# Side-chain choices in an antibody against ribosomal protein uL23

The target was the archaeal large ribosomal subunit protein uL23.

Target sequence: MNSNDIIYYPLMTESASLMVEMDNKLIFIVNLKAHKNDIKRAVEELYDVKVQKVTLLITPQGEKKAFVKLQPDFKASDVAIKLGLL

Starting antibody Fv, numbered sequentially along each chain: VH: QVQLVQSGAEVKKPGSSVKVSCKASGYTDDKYLISWVRQAPGQGLEYLGIIVFRSGMANYNEKFKGRVTITADKSTSTAYMELSSLRSEDTAVYYCARQSTIPKDEGYRRQVWGQGTMVTVSS VL: DVVMTQSPLSLPVTLGQPASISCRSSQSLLLSDGDNVLYWFQQRPGQSPRRLIYEASNRVSGVPDRFSGSGSGTDFTLKISRVEAEDVGVYYCMQNRKLPRTFGQGTKLEIK

All structures and binding changes were computed rather than measured, and reflect how a prediction model judged each variant's interface.

## 1. Light R97W

When R97W was put into the light chain, predicted affinity held. Light Arg97, in CDR-L3, only grazed target Ile81, whereas tryptophan packed against it. The added hydrophobic contact brought no evident benefit, and the starting design remained the current lead.

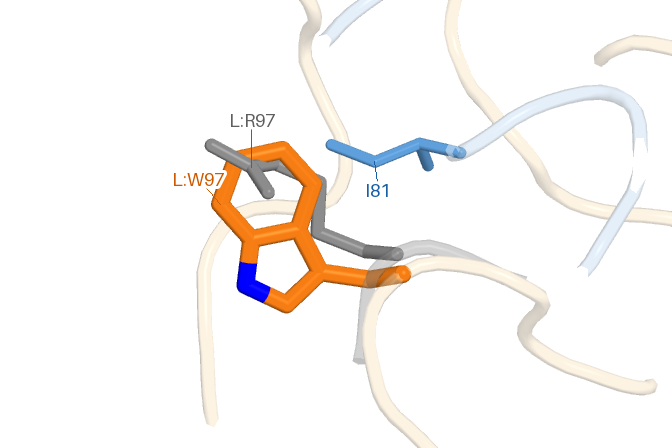
Light R97W beside target Ile81, with the old side chain gray, the new one orange and the target blue. Throughout, dashed lines are the polar contacts of just the one model drawn; the text counts only contacts that most of the models share.

## 2. Heavy R54L

With heavy R54L, in CDR-H2, modelled affinity was neither raised nor lowered. Leucine lay against target Tyr8 and Tyr9 as arginine had, suggesting that this aromatic patch did not require a positive charge. The mutation was not kept.

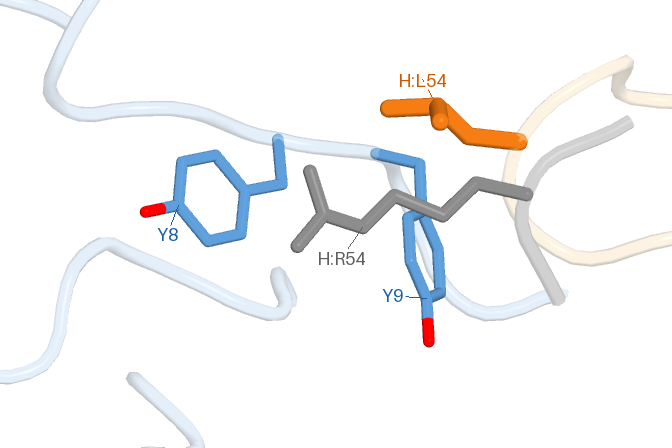
Heavy R54L with target Tyr8 and Tyr9.

## 3. Heavy T101V

Predicted binding under heavy T101V was preserved. In CDR-H3, threonine and the similarly sized valine both rested on target Pro10 and hydrogen-bonded through their backbone to target Tyr47. The hydroxyl thus seemed dispensable, but the current lead stayed unchanged.

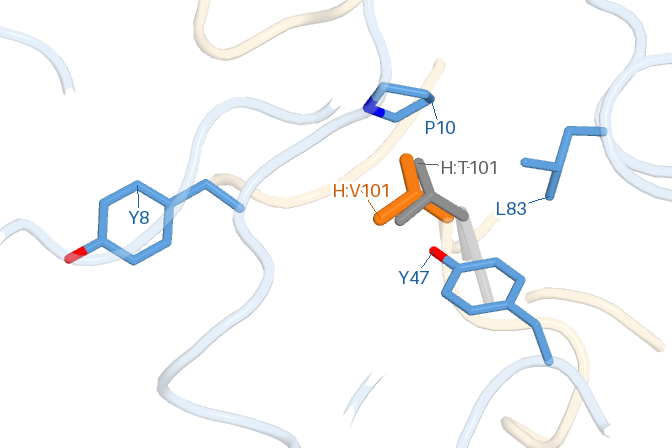
Heavy T101V with target Tyr8, Pro10, Tyr47 and Leu83.

## 4. Light L31D+D33N

The light L31D+D33N form was predicted to grip the target less tightly and was discarded. In CDR-L1, light Leu31 had covered target Asp78, Ile81 and Lys82. Aspartate formed a salt bridge with Lys82 but lost Ile81 and put negative charge beside Asp78. Asparagine at light 33 touched only target Phe74. It removed the old aspartate's repulsion with target Asp78, but also its backbone hydrogen bond to that residue and its salt bridge with target Lys82.

Contacts shifted elsewhere too, including a new bridge from light Glu55 to target Lys82. Trading nonpolar packing for charge may have been costly, but neither mutation was tested alone.

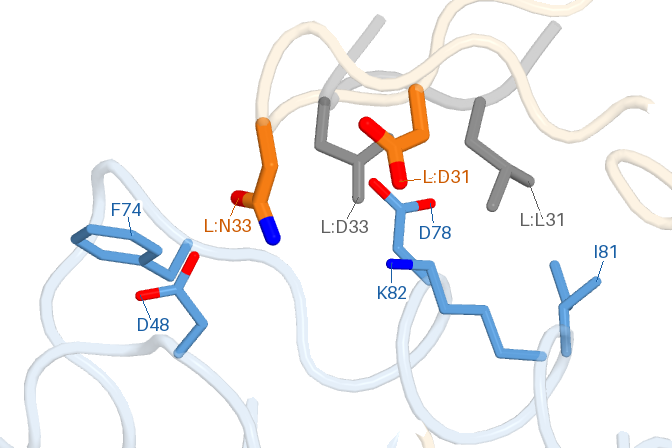
Light L31D+D33N with target Phe74, Asp78, Ile81 and Lys82.

## 5. Heavy T101I

For the heavy T101I variant, computed binding was stronger than that of the current lead, which it replaced. Isoleucine kept the packing against target Pro10 and the backbone hydrogen bond to target Tyr47, so the contacts alone did not explain the gain. Since valine had been neutral, the extra nonpolar bulk probably mattered more than removing the hydroxyl.

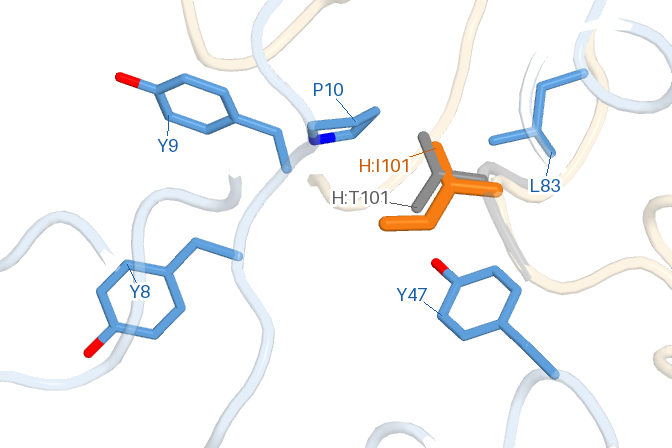
Heavy T101I with target Tyr8, Tyr9, Pro10, Tyr47 and Leu83.

## 6. Light R97G

When light R97G was introduced, expected affinity stayed level. Arginine had brushed target Ile81; glycine brushed target Ile81 and Leu86, while light Val37 settled against Ile81. As both tryptophan and glycine were tolerated, this side chain apparently contributed little. Arginine was retained.

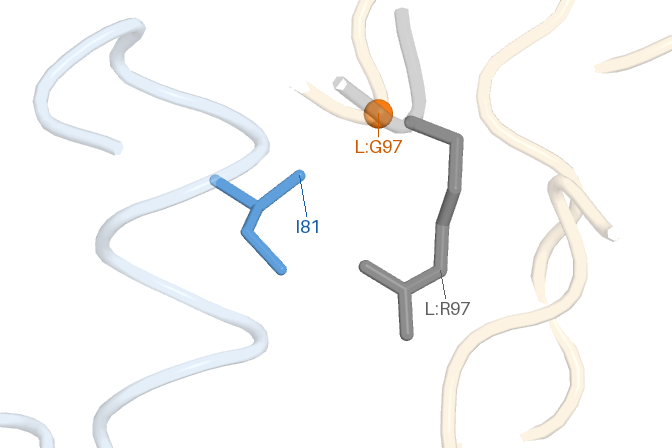
Light R97G with target Ile81.

## 7. Heavy M57Q+I102Y

Relative to the current lead, heavy M57Q+I102Y raised predicted affinity, and both mutations were carried forward. In CDR-H2, heavy Met57 had lain against target Met12 and Thr13. Glutamine kept the Met12 contact and hydrogen-bonded to its backbone.

In CDR-H3, heavy Ile102 had contacted target Leu46 and Tyr47. Tyrosine kept Leu46 and reached target Asn4 and Ile7, packing against them and bonding to their backbone. Both new side chains offered polar tips suited to exposed main chain, but the gain could be credited only to the pair.

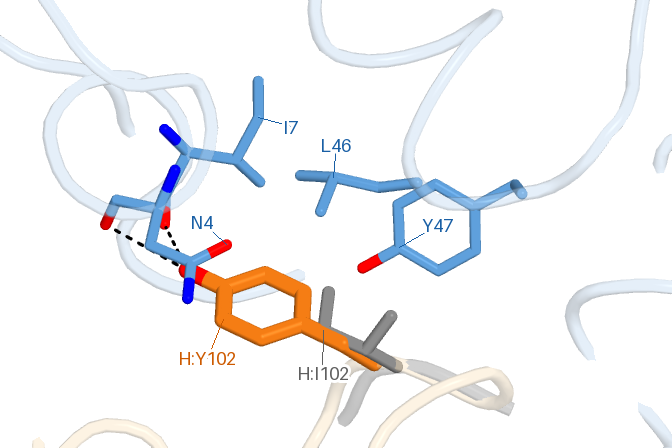
Heavy I102Y with target Asn4, Ile7, Leu46 and Tyr47.

## 8. Heavy Y102V

Modelled binding under heavy Y102V was maintained. Valine gave up target Asn4 and Ile7, keeping only Leu46. New contacts may have compensated: heavy Pro103 met target Lys82, heavy Lys104 met target Leu46, and light Glu55 formed a salt bridge with target Lys82. Alternatively, heavy Gln57 may have supplied much of the preceding gain. Tyrosine stayed in the current lead.

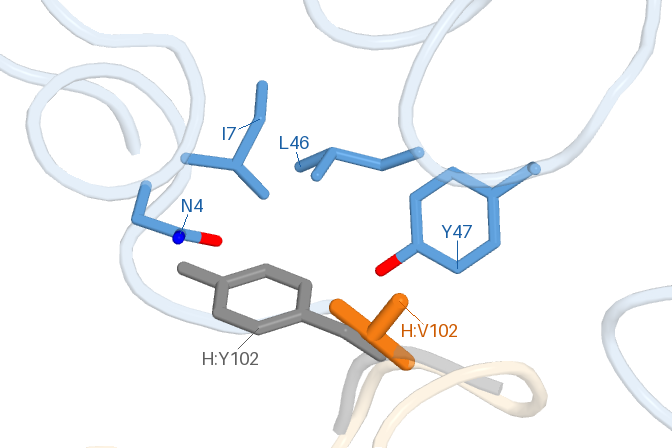
Heavy Y102V with target Asn4, Ile7, Leu46 and Tyr47.

## 9. Heavy Y108D

The heavy Y108D form was predicted to hold the target about as tightly. Heavy Tyr108, in CDR-H3, had leaned on target Lys82 and hydrogen-bonded to its backbone, whereas aspartate found no lasting partner. The salt bridge from heavy Lys104 to target Asp48 also disappeared. These interactions seemed expendable, though the mutation was not adopted.

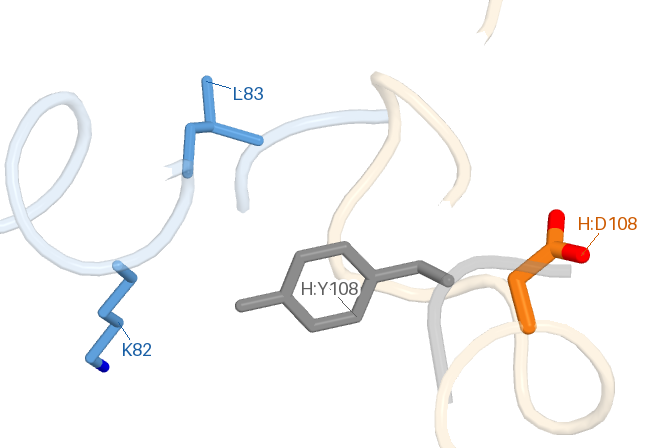
Heavy Y108D with target Lys82 and Leu83.

## 10. Light R101K

The light R101K variant was assessed next, and its computed binding was on par with that of the current lead. Light Arg101, in CDR-L3, had skimmed target Lys82, Leu83 and Gly84, while lysine skimmed only Gly84. Keeping the charge at so marginal a contact plausibly changed little, and arginine stayed.

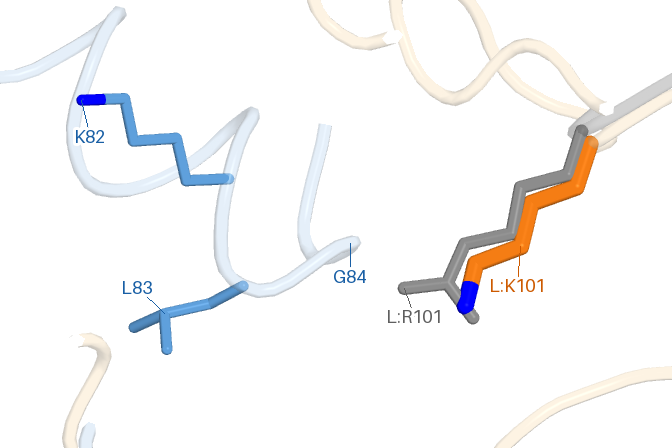
Light R101K with target Lys82, Leu83 and Gly84.

## 11. Heavy K104R

When heavy K104R was placed in CDR-H3, predicted affinity held steady. Like lysine, arginine bonded to the backbone of target Glu45 and formed a salt bridge with target Asp48. It added packing and a main-chain hydrogen bond with target Leu46, while heavy Ile101 shifted from target Pro10 to Tyr9. The rearrangement offered no net advantage and was not kept.

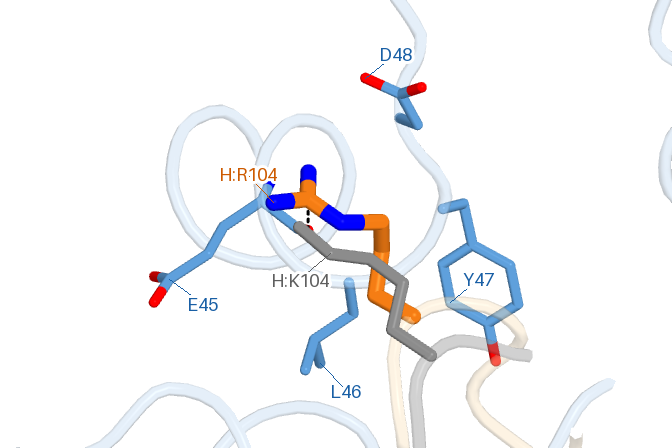
Heavy K104R with target Glu45, Leu46, Tyr47 and Asp48.

## 12. Heavy K104N

Heavy K104N neither raised nor lowered expected affinity. Asparagine lost target Asp48 but kept the bond to the target Glu45 backbone and engaged target Leu46 as arginine had. Light Glu55 also gained a bridge to target Lys82. Positive charge at heavy 104 appeared optional, and the current lead was unchanged.

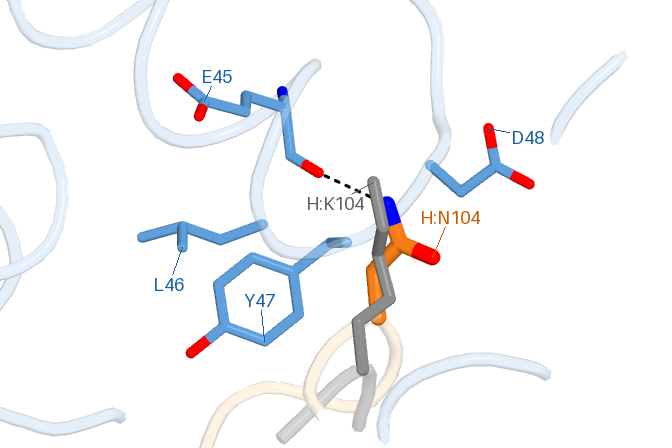
Heavy K104N with target Glu45, Leu46, Tyr47 and Asp48.

## 13. Heavy Y108W

Computed binding under heavy Y108W was preserved. Tryptophan still lay against target Lys82 but lacked tyrosine's bond to its backbone, and heavy Lys104 lost its polar links to target Glu45 and Asp48. Together with the aspartate variant, this suggested a permissive position. Tyrosine was retained.

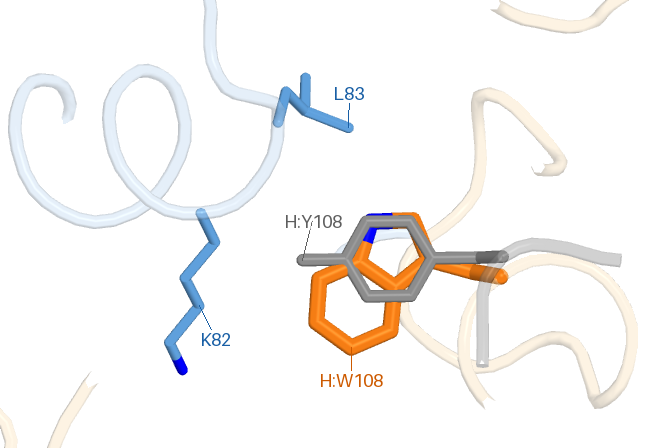
Heavy Y108W with target Lys82 and Leu83.

## 14. Heavy R54N+Y102L

The heavy R54N+Y102L form had a looser predicted grip on the target and was set aside. Heavy Asn54 kept target Tyr9 but lost Tyr8, while heavy Leu102 kept target Leu46 but lost Asn4 and Ile7.

Earlier, leucine at heavy 54 had covered both tyrosines, and valine at heavy 102 had shed the Asn4 and Ile7 contacts without penalty. Losing target Tyr8, alone or together with those contacts, was therefore a plausible cause, though neither mutation was isolated.

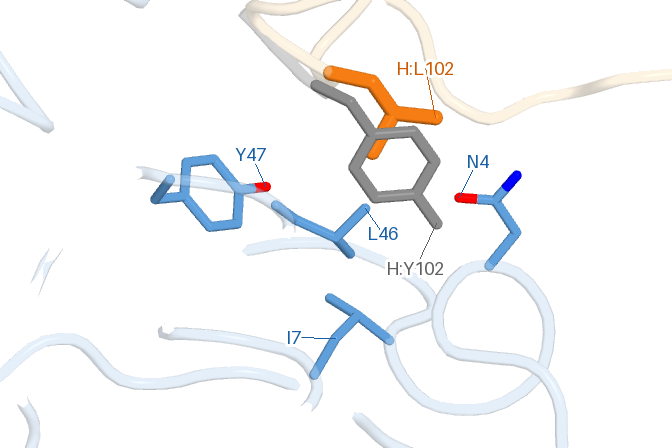
Heavy Y102L with target Asn4, Ile7, Leu46 and Tyr47.

## 15. Heavy P103L

For the heavy P103L variant, modelled binding was stronger than that of the current lead, and the mutation was kept. In CDR-H3, proline had touched target Tyr47 and Leu83. Leucine also reached target Val79 and Lys82 and made a main-chain hydrogen bond with target Leu46, perhaps using the backbone NH that proline lacks.

Heavy Leu33 gained contact with target Leu83, and the heavy Lys104 backbone bonded to that of target Leu46. Fuller packing and backbone pairing apparently outweighed the loss of polar links from heavy Lys104 to target Glu45 and Asp48, and from heavy Tyr108 to target Lys82.

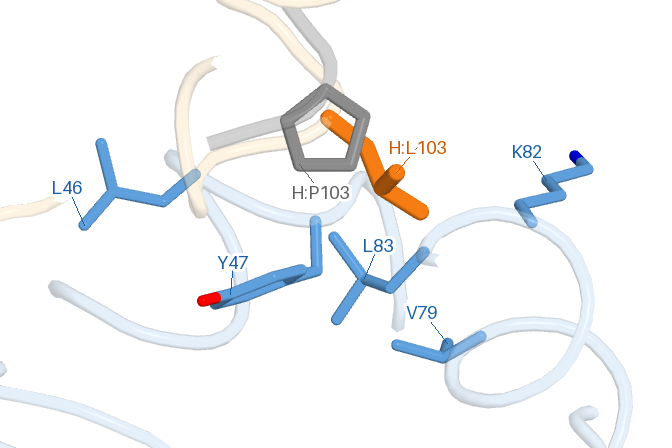
Heavy P103L with target Leu46, Tyr47, Val79, Lys82 and Leu83.

## What the predictions favored

The best design carried heavy M57Q+T101I+I102Y+P103L. It was predicted to bind far better than the start, with a confidently modelled interface.

Final sequence: VH: QVQLVQSGAEVKKPGSSVKVSCKASGYTDDKYLISWVRQAPGQGLEYLGIIVFRSGQANYNEKFKGRVTITADKSTSTAYMELSSLRSEDTAVYYCARQSIYLKDEGYRRQVWGQGTMVTVSS VL: DVVMTQSPLSLPVTLGQPASISCRSSQSLLLSDGDNVLYWFQQRPGQSPRRLIYEASNRVSGVPDRFSGSGSGTDFTLKISRVEAEDVGVYYCMQNRKLPRTFGQGTKLEIK

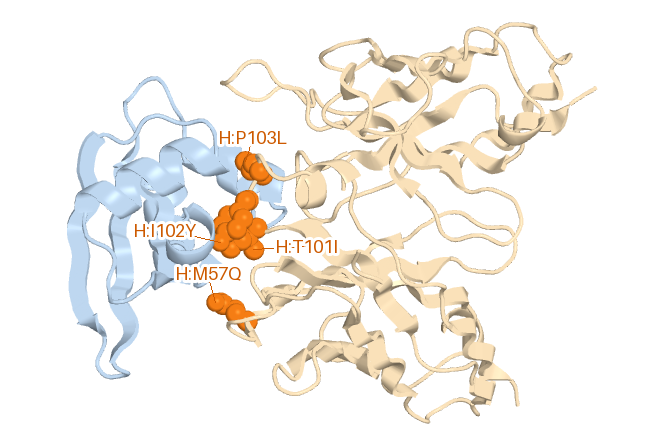
The final complex, with the target pale blue, the binder pale orange and side chains that differ from the start as orange spheres.

The predictions most clearly favored sizeable aliphatic side chains in CDR-H3: isoleucine at heavy 101 against target Pro10, and leucine at heavy 103 among target Tyr47, Val79 and Leu83, with backbone pairing to target Leu46. Glutamine at heavy 57 and tyrosine at heavy 102, both bonding to target backbone, were favored as a pair, although valine also served at 102.

They also supported keeping a side chain at heavy 54 that spanned target Tyr8 and Tyr9, as arginine and leucine did, and keeping light Leu31 against target Ile81 with light Asp33 beside target Lys82. The combinations to avoid were light L31D+D33N and heavy R54N+Y102L. Heavy 104 and 108 and light 97 and 101 tolerated every replacement tried, but none improved predicted binding.